Engineer: The target is a response regulator receiver protein from Caballeronia, possibly just one domain of it, and the binder is a 69-residue minibinder.

Target: MEERSYDLCTERCEVWNPSTSALAGTRRVLIVHSESNVGDSFALLLAMRGFEAVQIGDAESALQFVRTWRPQVLFVDTLIGDAHDHALAHRLRETLAQDPVEGEVQLLIALAADAVRDPRDVLFDAGYDGFCRTPCPVWWMFDVLKCFYAR

Starting design: GEEEAAFSAAVDAMMKKLARKDWKFNLRMFEEEEEELKDSSDPEVKAFVEQIKELAKSFKEEIKFEESQ

Structure prediction before any mutation:
């Protein structure tokens, strides 16, 4: 029986900058994934578990969407756009910071393609709070969300 | 009962949002998730595994029906 969250994962999945939501009642989860068959499935499974989940398939649309919808947890496919520079993670944080909401915290998780094998340090330096090597177990995503929204 | 009807409606809605070519991809994903979690003693994981089993069954039935058309 697991009593603690997502740090039980090894090289495949980890959250190194855990945080918890400071705002009650908001459970907005954004999935940014270039393959709609994967992203749509994650969003629908999360919605069945009671999260407000949205999938967006490209970087520019995601950047526009977060300005108003303001997700607290973002699962981001590292292959989206010109994926190897990981610029999207920094841009998402910058966009959310332009109109900060007091007490709002974001958790940014890389869905890191196993075939590319970006090192943990690269993902950390890119600004992610954690990662999971794809294919990501959906239950692990639930564990992350349960830990983040636990109050 | 009402819970089974609500689950079935949710599965139907999910499949309609997915492109038909992705139905087999999702079935395999559900089966892999079940296999990874099948030995858990955690009641929440067990309940999730049962939901995944029902999703997989529904996808198999729909794929079989469509292939018979």
């Amino acid at each position: 029986m697991e009593e603690r969250s997502y740090d039980l994962c090894t090289e495949r999945c980890e959250v190194w900058n855990p945080s918890t939501s400071a705002l009650a009642g908001t459970r907005r989860v954004l999935i940014v994934h270039s393959e709609s068959n994967v992203g749509d499935s994650f969003a629908l499974l999360l919605a069945m578990r009671g999260f407000e989940a949205v999938q967006i398939g490209d970087a520019e649309s995601a950047l526009q969407f977060v300005r108003t919808w303001r997700p607290q947890v973002l699962f981001v496919d590292t292959l989206i756009g010109d994926a190897h520079d990981h610029a999207l993670a920094h841009r998402l944080r910058e966009t959310l910071a332009q109109d900060p909401v007091e007490g709002e915290v974001q958790l940014l998780i890389a869905l890191a393609a196993d075939a590319v094998r970006d090192p943990r340090d690269v993902l950390f330096d890119a600004g992610y709070d954690g990662f999971c090597r794809t294919p990501c177990p959906v239950w692990w995503m639930f564990d992350v969300l349960k830990c983040f929204y636990a109050r | 009962g009402e819970e089974e009807a609500a689950f079935s409606a949710a599965v139907d809605a999910m499949m309609k949002k997915l492109a038909r070519k992705d139905w087999k991809f999702n079935l395999r994903m559900f089966e892999e998730e079940e296999e990874e979690l099948k030995d858990s003693s955690d009641p929440e994981v067990k309940a999730f595994v049962e939901q995944i089993k029902e999703l997989a069954k529904s996808f198999k039935e729909e794929i079989k029906f469509e292939e018979s058309q």

How does the binder sit?

Analyst: Mainly with its second and third helices against two stretches of the target. Binder Asp22, Phe25, Asn26 and Phe30 follow the target helix carrying Asn37, Ser41 and Leu45. Binder Glu33, Leu37, Glu44, Val45 and Phe48 gather around target Trp139 and its neighbours. The first helix adds contacts with target Leu44 and Met48. All structures and binding effects here are computed estimates that experiments would have to confirm.

Engineer: What happens with E36R and F48A together?

Analyst: The mutant underperforms the starting design in silico, with no reliable placement. Binder Glu36 only grazed target Pro137, whereas Phe48 lay against target Val138, Trp139 and Phe142. Losing that ring is the likelier cause, though the charge reversal may contribute.

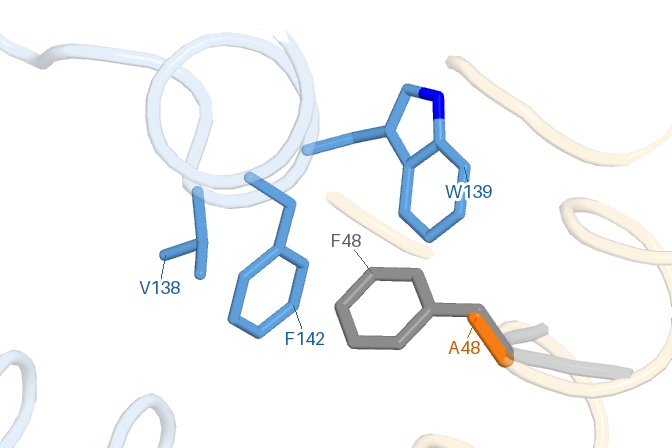
F48A overlaid on the earlier pose by target Val138, Trp139 and Phe142, with the old side chain gray, the new one orange and target residues blue. Each close-up shows one of several predicted models, with close polar atoms joined by dashes; a bond that most other predictions lack is treated as absent in the text.

Engineer: And F25Y?

Analyst: It scores level with the start, which remains the incumbent. In the binder's second helix, tyrosine keeps the contact with target Asn37 and adds Val38. The hydroxyl seems tolerated, without evident benefit.

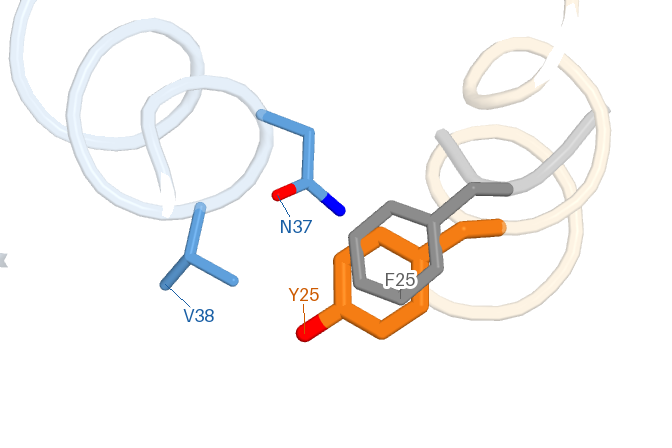
F25Y beside target Asn37 and Val38.

Engineer: What about F48I?

Analyst: The modelled interaction gets weaker, and the pose becomes uncertain. Isoleucine is hydrophobic too, but its branched shape probably cannot replace a flat ring against target Trp139 and Phe142.

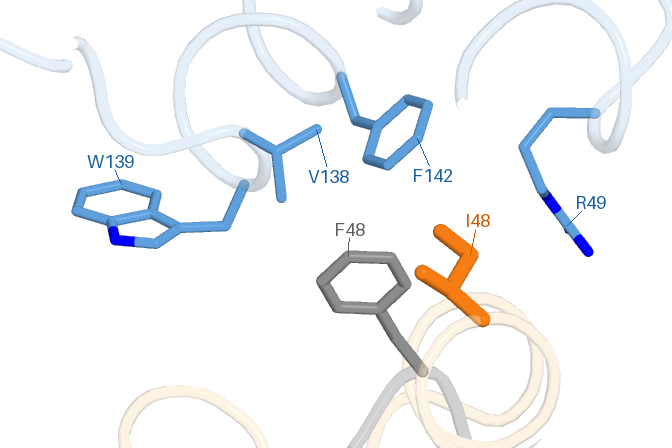
F48I with target Arg49, Val138, Trp139 and Phe142.

Engineer: How does M29F fare?

Analyst: It far outperforms the start in silico and becomes the incumbent. Methionine, in the binder's second helix, only brushed target Ser41 and Phe42. Phenylalanine rests against both and reaches Leu45 and Val138, apparently filling a largely hydrophobic space between the two target stretches. Nearby, binder Phe30 gains target Leu44, Glu36 settles against Pro137, and Phe48 trades Val138 for Arg49.

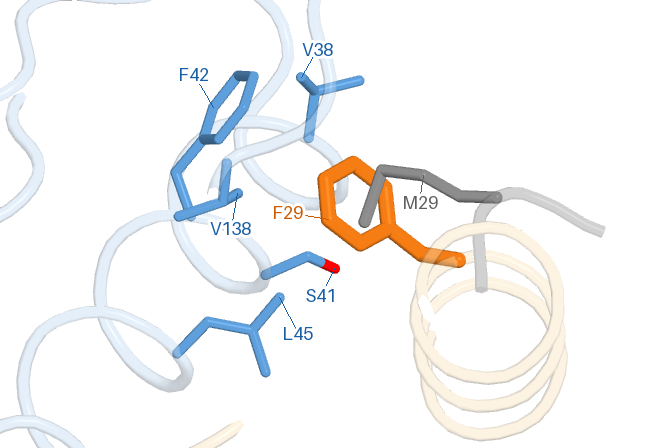
M29F among target Val38, Ser41, Phe42, Leu45 and Val138.

Engineer: What do L18Y and L55A do?

Analyst: The modelled interface deteriorates sharply. In a binder loop, Tyr18 keeps target Leu44, swaps Asp40 for Ala47 and hydrogen-bonds to the Ala53 backbone. In the third helix, Ala55 keeps target Met48 but loses Leu44. Other contacts rearrange, with binder Asp22 leaving target Asn37 and Phe30 leaving Ser41. The binder seems to shift, though neither replacement can be singled out.

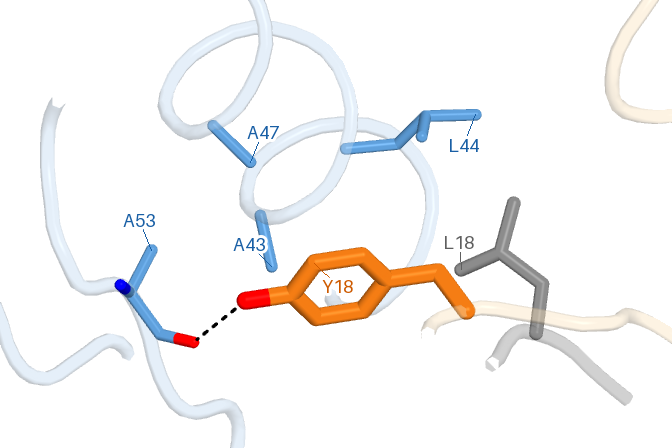
L18Y near target Ala43, Leu44, Ala47 and Ala53, with the old binder overlaid on the new pose.

Engineer: And F30L?

Analyst: It scores far below the incumbent. The binder's ring spanned target Ser41, Leu44 and Leu45, while leucine reaches only Leu45. Binder Asp22 also loses target Asn37. Covering this stretch of helix probably takes a broader side chain.

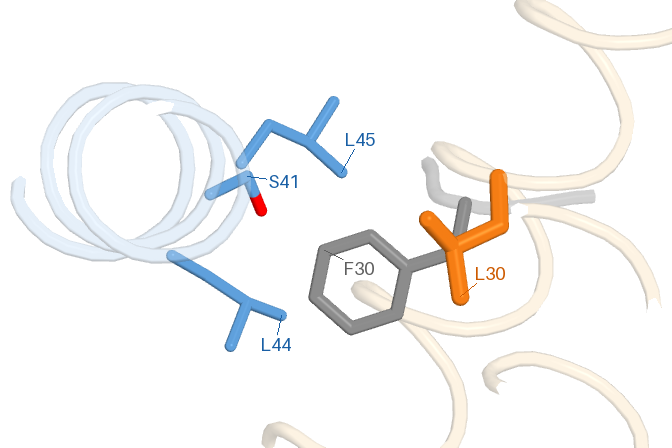
F30L facing target Ser41, Leu44 and Leu45.

Engineer: What about I52V?

Analyst: The prediction hardly moves, so Ile52 stays. Either side chain in the binder's third helix only skims target Leu45 and Met48, which may be why one methyl group matters little.

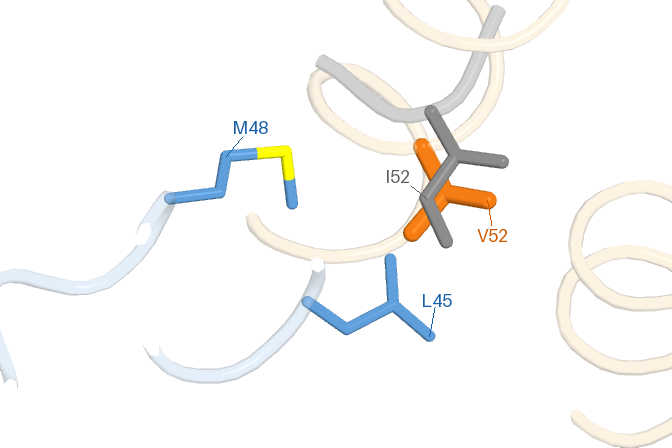
I52V near target Leu45 and Met48.

Engineer: How do F29Y and E44H fare together?

Analyst: By the model, this mutant is much less likely to bind, and it has no dependable pose. Tyrosine would bring a hydroxyl into the mostly nonpolar space around binder Phe29. Histidine removes the negative charge that paired binder Glu44, in the third helix, with target Arg49 and Lys146. Either could be responsible.

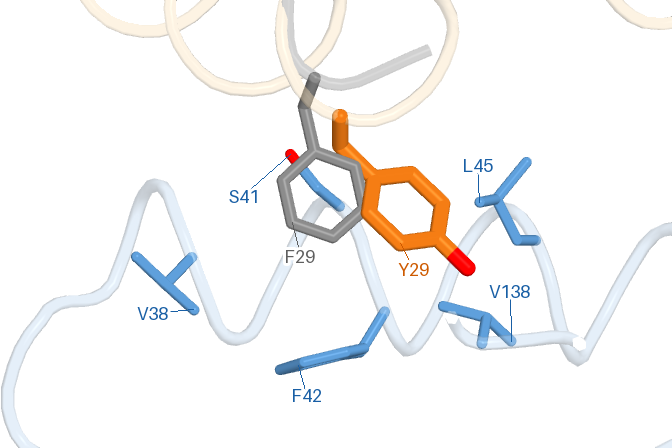
F29Y overlaid on the earlier pose, among target Val38, Ser41, Phe42, Leu45 and Val138.

Engineer: What does E33G do?

Analyst: The modelled interaction gets far weaker, leaving no trustworthy placement. Binder Glu33 hydrogen-bonded to the backbone of target Val138 and Trp139 and touched Leu45, Pro137 and Val138. A carboxylate suits the exposed backbone NH groups at the start of a helix. Glycine offers no such anchor and may also loosen the binder's second helix.

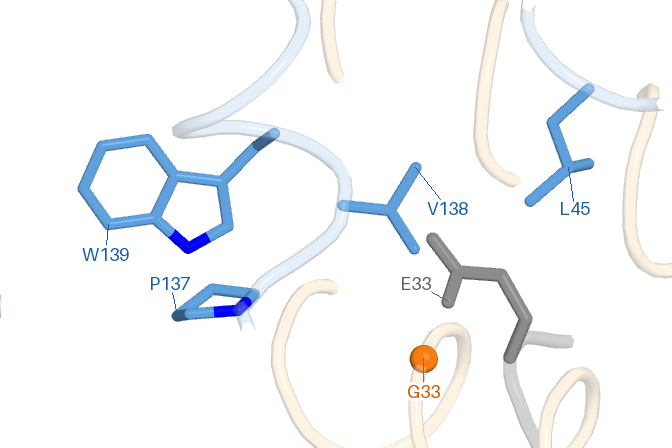
E33G beside target Leu45, Pro137, Val138 and Trp139.

Engineer: And F30M with F48N?

Analyst: The pair underperforms badly in silico, with the binding mode unresolved. Two binder rings go at once, one from target Ser41, Leu44 and Leu45, the other from Arg49, Trp139 and Phe142. Flexible methionine and small, polar asparagine probably cover these surfaces poorly, though their shares are unknown.

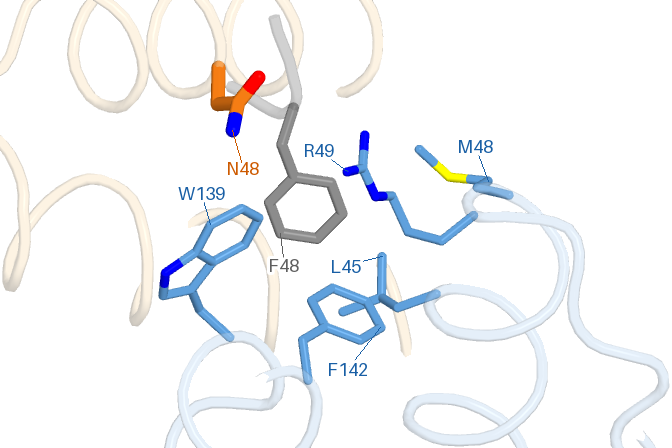
F48N overlaid on the earlier pose, near target Leu45, Met48, Arg49, Trp139 and Phe142.

Engineer: What about L18M with E44L?

Analyst: This mutant scores far below the incumbent and finds no settled position. Binder Leu18 lay against target Asp40 and Leu44, and methionine is a fairly mild replacement. Leucine in place of binder Glu44 cannot form salt bridges, making it the stronger suspect, although the pair cannot prove that.

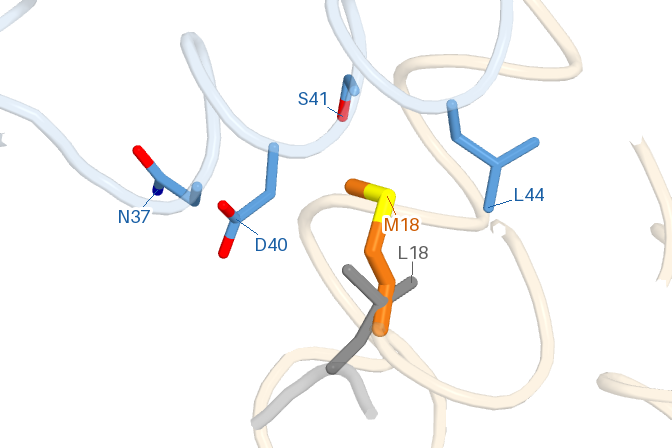
L18M overlaid on the earlier pose, near target Asn37, Asp40, Ser41 and Leu44.

Engineer: And E44F alone?

Analyst: The modelled interface deteriorates severely, and the pose is unreliable. A ring might seem suited to target Trp139, which binder Glu44 touched, but it cannot pair with the charges of Arg49 and Lys146. Together with the histidine and leucine mutants, this suggests that the negative charge matters.

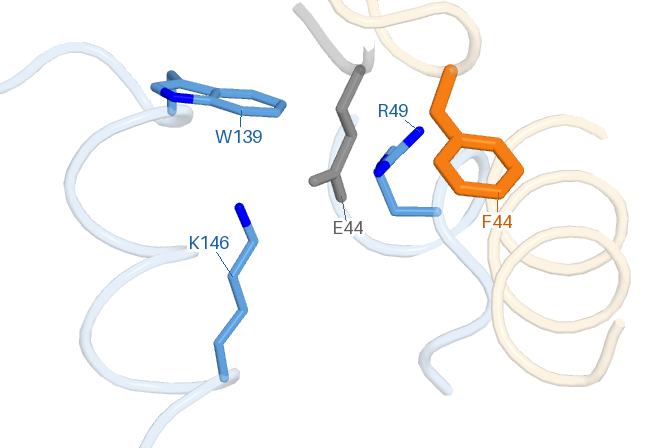
E44F overlaid on the earlier pose, by target Arg49, Trp139 and Lys146.

Engineer: How does Q51Y do?

Analyst: The model rates it much less likely to bind and cannot place it with confidence. Gln51, in the binder's third helix, lay against target Met48. That modest contact does not explain so large a drop, although tyrosine may be too bulky here.

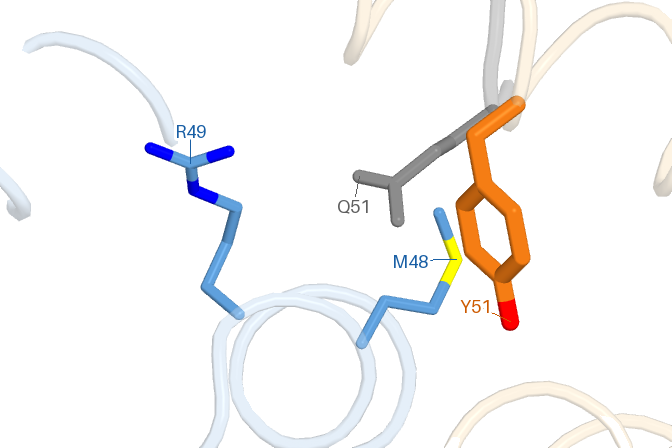
Q51Y overlaid on the earlier pose, beside target Met48 and Arg49.

Engineer: What happens with F25S?

Analyst: It scores below the incumbent. Binder Ser25 still touches target Asn37 and adds a hydrogen bond to it, but loses Val38. The new bond apparently does not repay the loss of the ring's surface.

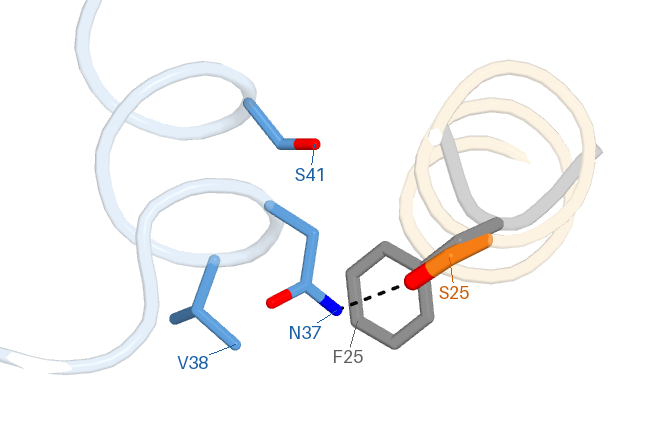
F25S near target Asn37, Val38 and Ser41.

Engineer: And D22Y with F48M?

Analyst: The modelled interaction weakens greatly, and no credible pose emerges. Tyrosine adds bulk where binder Asp22 met target Asn37, while methionine removes the ring facing target Arg49, Trp139 and Phe142. This fits the other nonaromatic replacements of binder Phe48, but Tyr22 may share the blame.

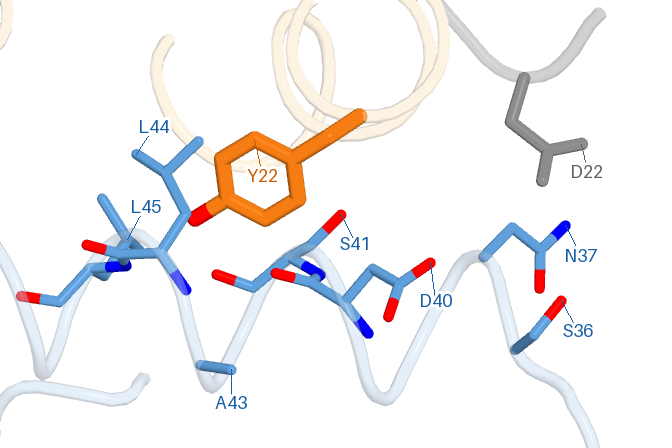
D22Y overlaid on the earlier pose, near target Asn37, Asp40, Ser41 and Leu44.

Engineer: What about F25L and L37A?

Analyst: Together they heavily underperform the incumbent in silico, with the placement in doubt. Binder Phe25 covered target Asn37 and Val38, and binder Leu37 leaned on Trp139. Shrinking both plausibly weakens the second helix's hold at two separate points.

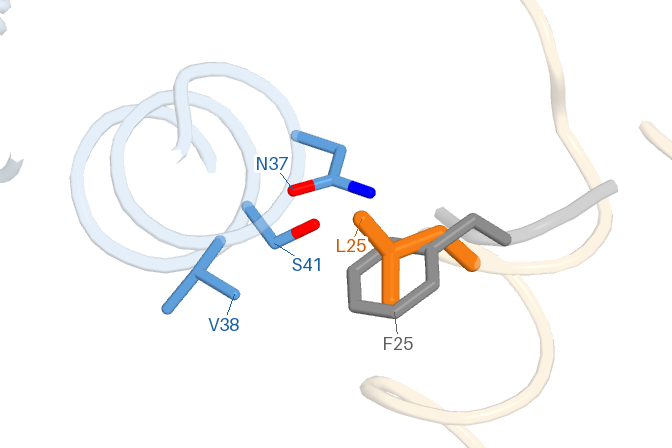
F25L overlaid on the earlier pose, by target Asn37, Val38 and Ser41.

Engineer: How do N26H and F48Y fare?

Analyst: The modelled interface improves, and this mutant becomes the incumbent. Binder His26 keeps the hydrogen bond to target Ser41 and gives up one to the Asn37 backbone, instead resting against Asn37, Asp40 and Leu44. Binder Tyr48 retains target Arg49, Trp139 and Phe142 and adds Met48. Meanwhile, binder Phe30 loses target Ser41, and Leu55 loses Leu44. Both replacements broaden their contacts while keeping useful chemistry, so the gain may come from either or both.

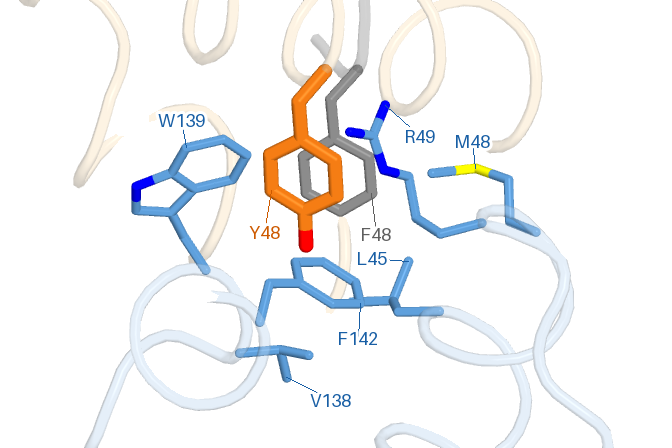
F48Y among target Leu45, Met48, Arg49, Val138, Trp139 and Phe142.

Engineer: And L27A?

Analyst: It scores about even with the incumbent, so Leu27 stays. Neither side chain at this position in the binder's second helix makes lasting contact with the target, which fits the unchanged prediction.

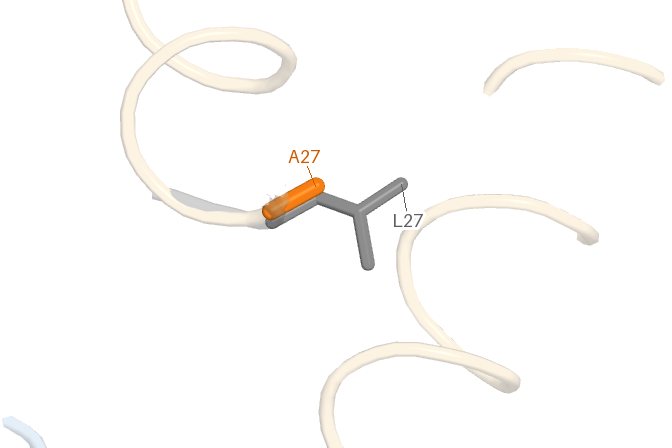
L27A, with no target residue close enough to be drawn.

Engineer: Which design comes out best overall?

Analyst: The one carrying M29F, N26H and F48Y. It scores far above the start, and its interface is predicted with confidence.

Final design: GEEEAAFSAAVDAMMKKLARKDWKFHLRFFEEEEEELKDSSDPEVKAYVEQIKELAKSFKEEIKFEESQ

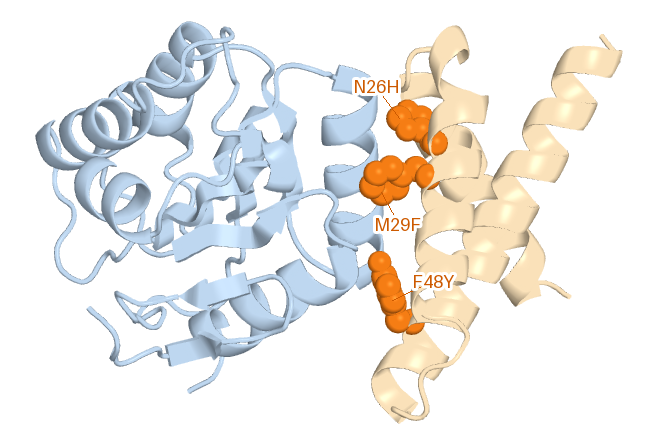
The final complex, with the target pale blue, the binder pale orange and side chains that differ from the start as orange spheres.

Engineer: So what does this target want from a binder?

Analyst: The predictions favor aromatic rings held alongside specific polar anchors. On the binder, phenylalanine at position 29 gives the clearest gain, bridging target Phe42 and Leu45 to Val138. Phe30 covers target Leu44 and Leu45. Position 48 does best with a ring against target Trp139 and Phe142, and position 25 accepts phenylalanine or tyrosine beside Asn37 and Val38.

For the anchors, the model favors binder Glu33 at the backbone of target Val138 and Trp139, and Glu44 near target Lys146. Binder His26 hydrogen-bonds to target Ser41, though its benefit is seen only together with Tyr48.

The predictions argue against replacing those rings with smaller or nonaromatic side chains, removing either glutamate, or putting tyrosine at binder position 51. Trimming binder positions 27 and 52, which contribute little or no contact, makes no appreciable predicted difference.